Scientist: The target is a bacterial HIT domain-containing protein: MEKDNDCLYCQRNELQKSLMIEVCDLSASALFLFKEQSHPGRCVVAYKDHVNELFELSVEDRNAFMSDVCQVASAIKKAFGATKINYGAYSDKLAHLHFHIVPKYKNEFEFGGVFEMNPQKIFLSEDAYAEVISKIKANL

The starting binder is a nanobody: QVQLVESGGGLVQPGRSLRLSCAASGYTISGATDAWYRQAPGKQRELVASIFPGGITNYADSVKGRFTISRDNGKNTVYLQMNSLKPEDTAVYYCNVGRGKYWGQGTQVTVSS

Modelled complex:
Amino acid sequence: MEKDNDCLYCQRNELQKSLMIEVCDLSASALFLFKEQSHPGRCVVAYKDHVNELFELSVEDRNAFMSDVCQVASAIKKAFGATKINYGAYSDKLAHLHFHIVPKYKNEFEFGGVFEMNPQKIFLSEDAYAEVISKIKANL
Amino acid sequence: QVQLVESGGGLVQPGRSLRLSCAASGYTISGATDAWYRQAPGKQRELVASIFPGGITNYADSVKGRFTISRDNGKNTVYLQMNSLKPEDTAVYYCNVGRGKYWGQGTQVTVSS
């Protein structure tokens, strides 16, 4: 298992905790709830090891990672009734392989467009975060 | 053209309940984020409650446990059930749909003995 001391996903440091809430580990990845909830249910799935690019994974490891991504996307869609799921692996600043899993809702923010990486507009109470996490877990 | 028709406000005694309704036309509220705000005299408008896609709700601390936001997609209407009303809940209540895009004209709620 490869780690990087400067990687927030490898270290689960205070910066990581300021951006997201740990939900659970999956077969090949870790699941986080993104704290900014302009897209209710938005999560991050980070590969278990420090790998920079999706193409660096073996076929077996890539299939396991993408299976986790699909599981999360399906759970979010079922839990929240999303119209579509957007998937984004934008790693310019955070190299560790991860996907944003972004549910989108017809008639809502950014439907039909590209999702912002961090809108910094909508934050929930602790009880509301717990409810979101519970709904996601119930559908995993 | 979007229209929001608010109803259910009035004068009530402390401890009583009111139910506010906001019926929308020209805009579909299903799968949307909708909210109730309130503004007391001399104060800034404040968020009271939000309802998100998937039915997740978020409340101001001052109303948590007493107020409930809900919606009926079939009637294209968002509601605010206000229980255990207090004098400090006195305000004009505004329906907001489309994440701040559309606002109702407001309905007065007055809580006094």

Where does it sit?

Colleague: Its CDR2 loop meets a hydrophobic patch around target P40, F80, L124 and V132, while CDR1 and CDR3 reach the target loop carrying N107, E108 and F109. All structures and binding effects here are computed, not measured.

Scientist: What do the first round's binder replacements, D to N at position 34 and T to K at 57, do to binding?

Colleague: They strengthen predicted binding, giving us the current lead. Position 34 makes no lasting contact and 57 only grazes target A128, before and after. Binder I56 gains target A128 and binder F52 loses target I122, which leaves the improvement unexplained.

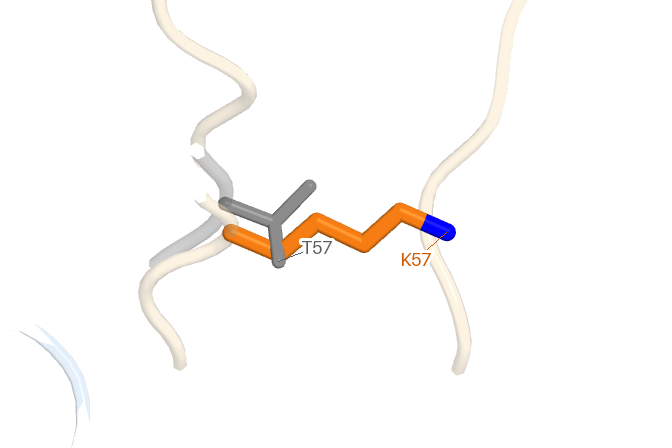
T to K at 57, with no target residue near enough to draw; close-ups show old side chains gray, new ones orange and target residues blue. Here and below, any dashes link polar atoms that lie close in one sampled model; some don't hold up in repeat predictions, and the text doesn't count them.

Scientist: Is the binder worse after P to A at 53 and G to E at 54?

Colleague: Yes, it is predicted to bind worse, with no reliable placement. In the lead, the proline rests on target P40 and Y105, and the glycine backbone hydrogen-bonds to target K135. Glutamate may be too large here, but the replacements cannot be separated.

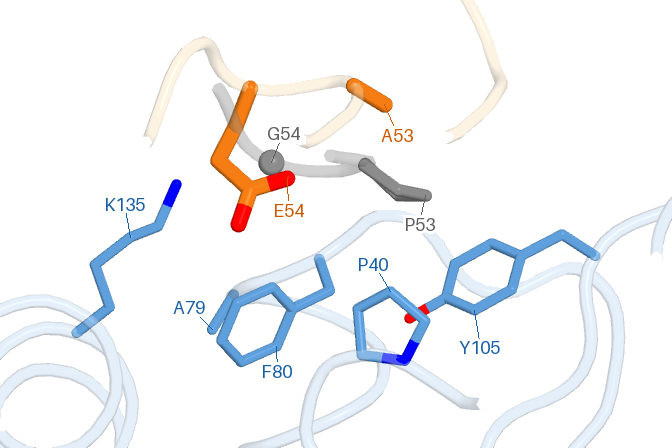
P to A at 53 and G to E at 54, with target P40, F80, Y105 and K135.

Scientist: How do P to M at 53 and I to K at 56 affect recognition?

Colleague: Predicted recognition suffers badly, and no trustworthy pose emerges. The isoleucine lies along the target helix at A128, E131, V132 and K135, where a partly buried charge might be costly.

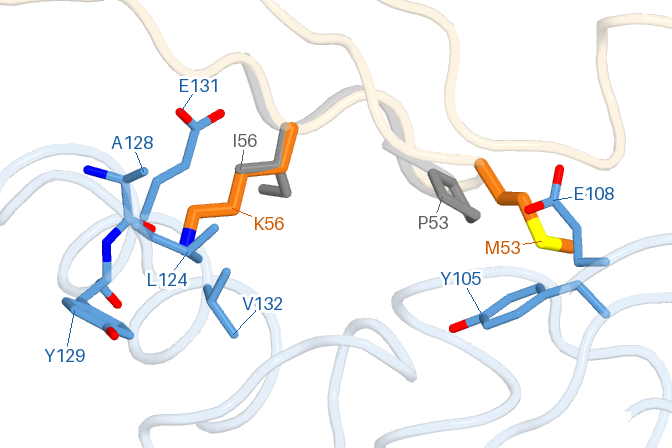
P to M at 53 and I to K at 56, overlaid on the earlier pose, with target Y105, E131 and V132.

Scientist: True or false: I to L at 56 with N to W at 58 boosts affinity.

Colleague: False; predicted affinity falls sharply, and the pose is uncertain. The lead's asparagine touches target L124 and A128 and hydrogen-bonds to target S125. Tryptophan probably cannot reproduce that compact polar fit, and leucine may contribute too.

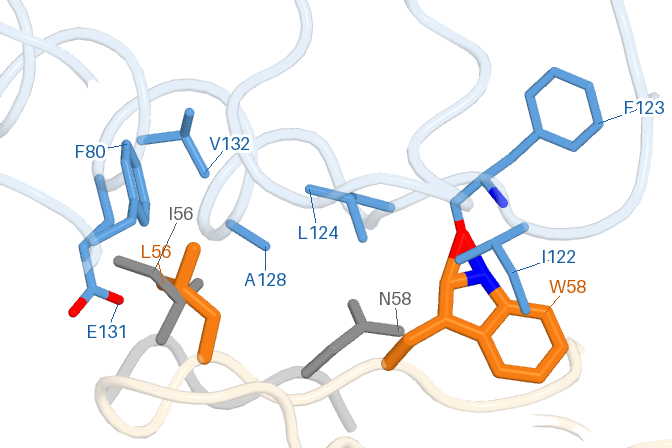
I to L at 56 and N to W at 58, with target F80, L124, A128 and V132.

Scientist: What does R to V at 99, in CDR3, do to affinity?

Colleague: It raises predicted affinity, and the lead takes it on. Arginine touches target S38 and F109 and hydrogen-bonds to target Q120 and the S38 backbone. Valine instead nestles against target F109, K121 and I122, suggesting that compact nonpolar packing outweighs those bonds.

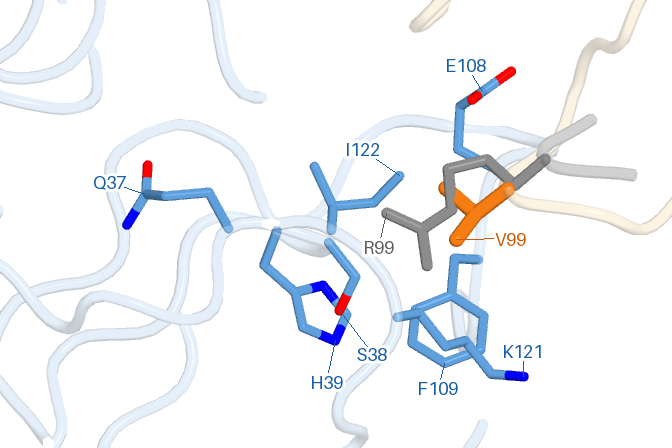
R to V at 99, with target S38, F109, K121 and I122.

Scientist: What do F to W at 52 and P to I at 53 do to binding?

Colleague: They weaken predicted binding, so the lead stands. The larger ring trades target I122 for F80, while isoleucine keeps target Y105 but loses P40. The contacts alone don't identify the cause.

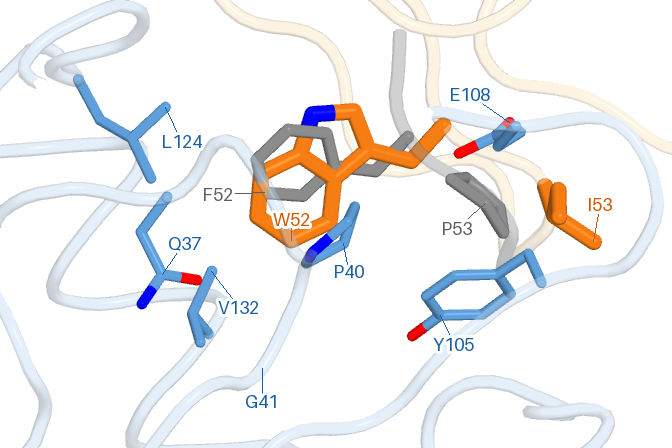
F to W at 52 and P to I at 53, with target P40, Y105, L124 and V132.

Scientist: Is the binder worse if F to W at 52 comes with G to A at 54?

Colleague: No, it is predicted to bind better and becomes the current lead. Tryptophan keeps target Q37, P40, L124 and V132, drops I122 and adds G41 and F80. Alanine's methyl meets target F80, which glycine only skims. Both tryptophan variants also gain hydrogen bonds from binder T33 to target E108 and between the backbones of binder G98 and target F109. Their different outcomes therefore point to position 53, 54 or both.

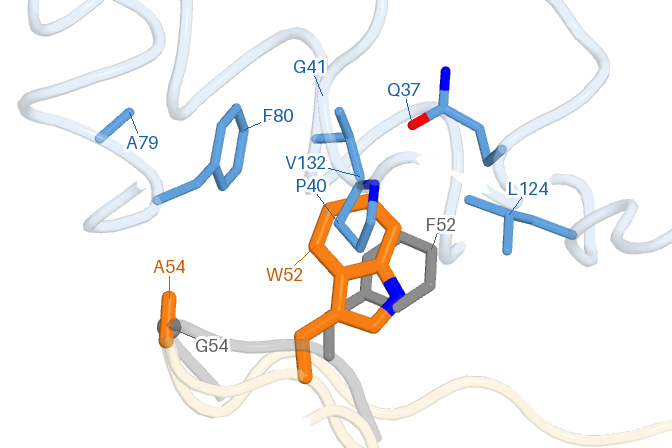
F to W at 52 and G to A at 54, with target Q37, P40, G41 and F80.

Scientist: Can you help me understand how W to Q at 52 and I to W at 56 affect recognition?

Colleague: Modelled recognition suffers greatly, without a dependable pose. Glutamine presumably cannot cover the hydrophobic patch as the ring does, and tryptophan may crowd isoleucine's place between target F80 and the helix.

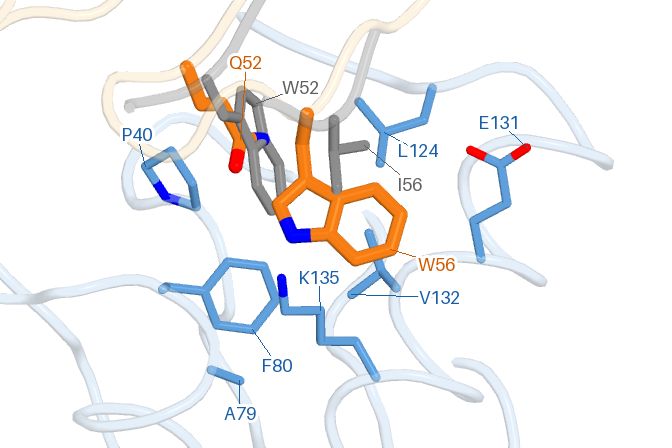
W to Q at 52 and I to W at 56, with target P40, F80, L124 and V132.

Scientist: True or false: Y to N at 27 with G to K at 98 increases affinity.

Colleague: False; computed affinity drops steeply. Asparagine loses tyrosine's packing and hydrogen bond with target N107. Lysine reaches target N107 and E108, but glycine's backbone bond to target F109 disappears. Either loss could matter.

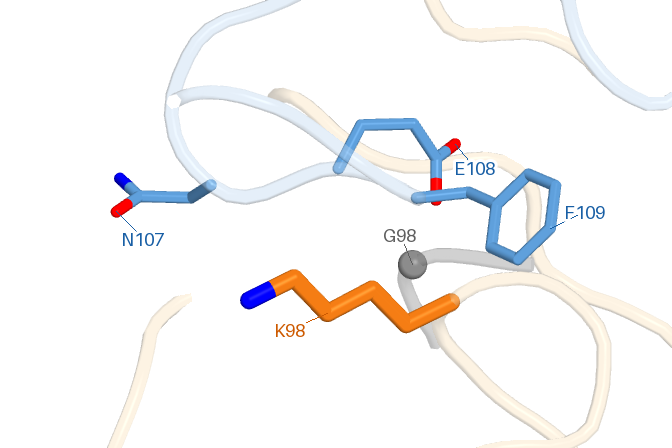
G to K at 98, with target N107, E108 and F109.

Scientist: What do G to E at 31 and P to A at 53 do to affinity?

Colleague: They raise predicted affinity, and both join the lead. Position 31 hardly touches the target either way, alanine gives up proline's contact with target Y105, and binder Y27 loses its bond to target N107, so contacts don't explain the gain. Since this alanine is tolerated here, the glutamate at 54 looks the likelier problem in round two.

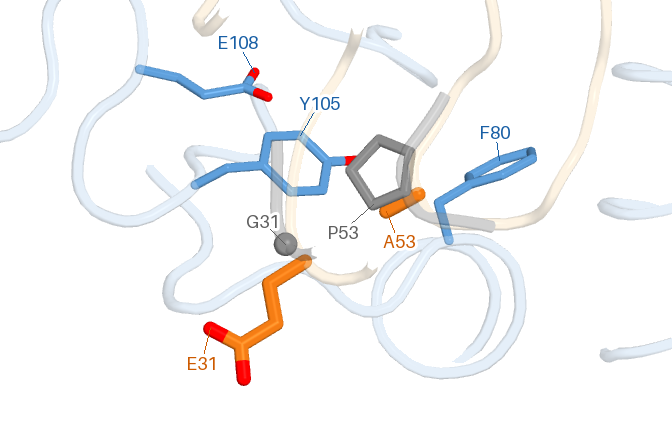
G to E at 31 and P to A at 53, with target F80, Y105 and E108.

Scientist: What happens to binding with N to W at 58 and Y to D at 102?

Colleague: Predicted binding weakens greatly. Tryptophan leans on target L124 and S125 but lacks asparagine's bond to the S125 backbone. Position 102 has little contact to lose, so suspicion falls on tryptophan, though no round isolates it.

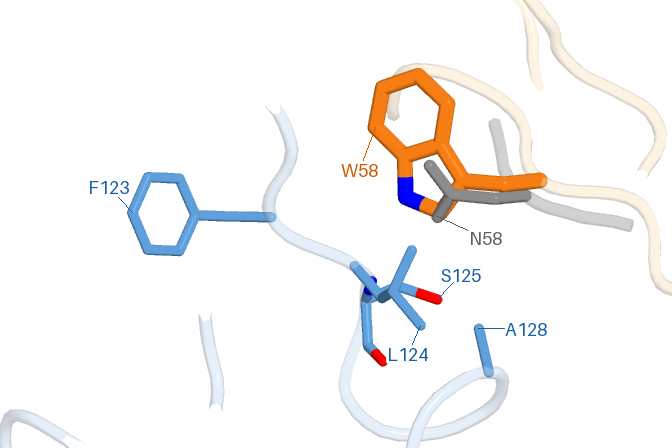
N to W at 58, with target L124, S125 and A128.

Scientist: Is the binder worse than the current lead after A to F at 54?

Colleague: Yes, far worse in the prediction. Phenylalanine adds target P40 and K135 to alanine's contact with F80, but binder W52 and I56 both lose target F80. It seems to displace its neighbours.

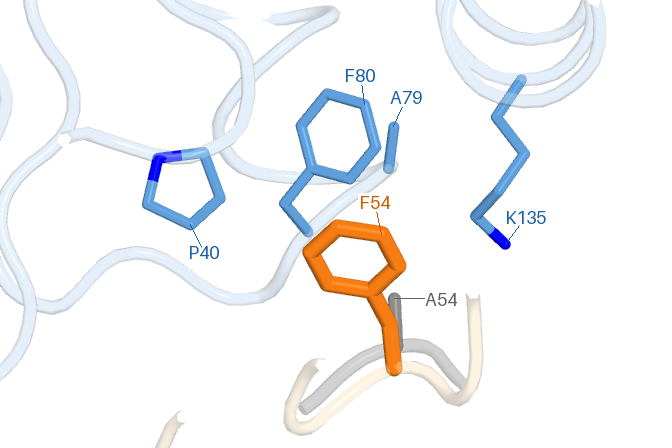
A to F at 54, with target P40, F80 and K135.

Scientist: I wonder how T to I at 33, in CDR1, affects recognition.

Colleague: Predicted recognition suffers severely. Threonine hydrogen-bonds to target E108 through both backbone and hydroxyl, whereas isoleucine just rests on target P40. Binder G98 also loses its bond to target F109, suggesting that threonine anchors the binder to this loop.

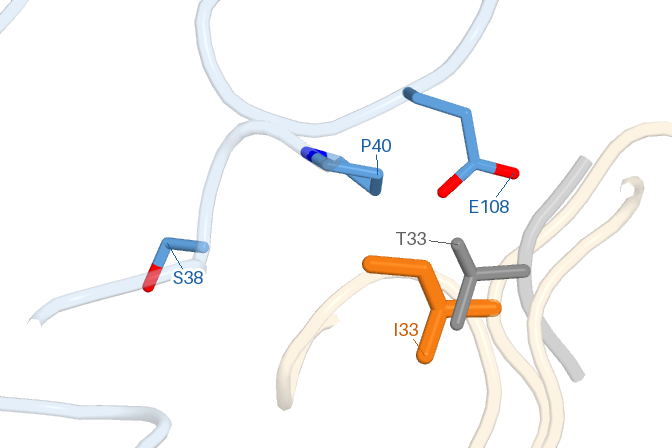
T to I at 33, with target S38, P40 and E108.

Scientist: True or false: I to L at 56 with G to A at 98 boosts affinity.

Colleague: False; expected affinity goes down. Leucine stays on the target helix but loses F80, and alanine loses the backbone bond to target F109. Altered branching, the added methyl or both may spoil the fit.

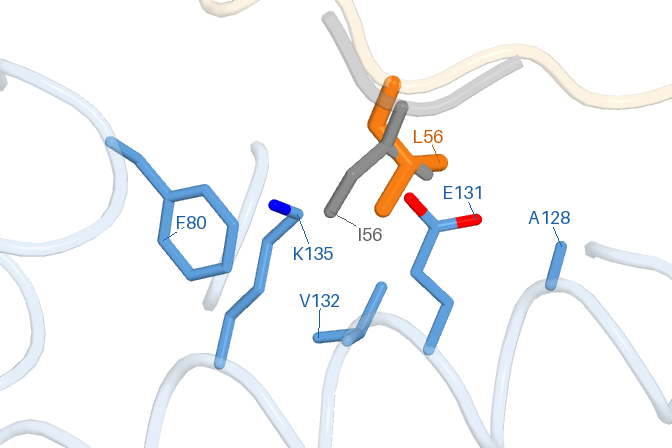
I to L at 56, with target F80, E131, V132 and K135.

Scientist: What do E to K at 31 and G to S at 98 do to affinity?

Colleague: They lower predicted affinity. Lysine only brushes target E108 despite their opposite charges. The backbone bond to target F109 goes again, as do both bonds from binder T33 to target E108, which may explain the decline.

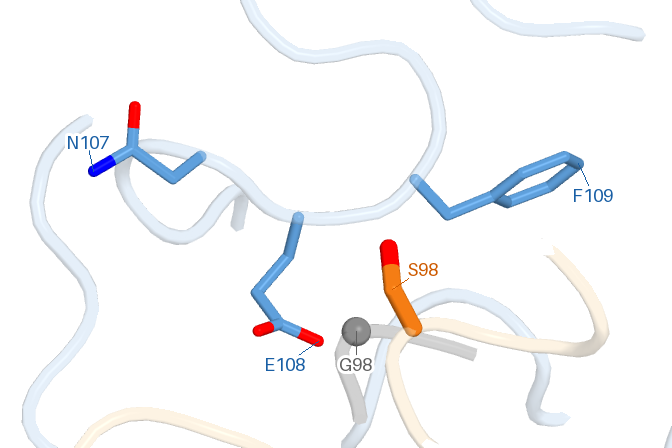
G to S at 98, with target N107, E108 and F109.

Scientist: Which design comes out best?

Colleague: The lead from round ten, predicted to bind far better than the start, carries E31, N34, W52, A53, A54, K57 and V99: QVQLVESGGGLVQPGRSLRLSCAASGYTISEATNAWYRQAPGKQRELVASIWAAGIKNYADSVKGRFTISRDNGKNTVYLQMNSLKPEDTAVYYCNVGVGKYWGQGTQVTVSS

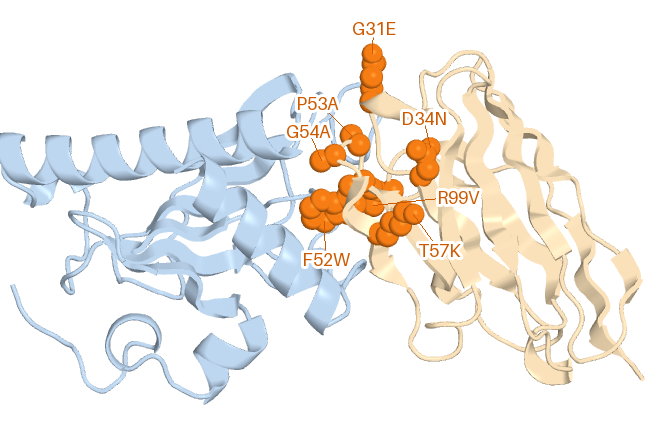
The final complex, with the target pale blue, the binder pale orange and changed side chains as orange spheres.

Scientist: So what does this target want from a binder?

Colleague: The predictions favor hydrophobic binder residues sharing the space around target F80: a broad aromatic at 52, a small alanine at 54 and isoleucine at 56. They also favor compact valine at 99 against target F109 and I122. Hydrogen bonds flank that packing, from binder T33 to target E108, binder N58 to target S125, and the binder G98 backbone to target F109.

They argue against bulk at 54 and losing the hydroxyl at 33. On the weaker evidence of paired replacements, they also disfavor glutamine at 52, larger residues at 53, replacing isoleucine at 56, tryptophan at 58 and adding a side chain at 98.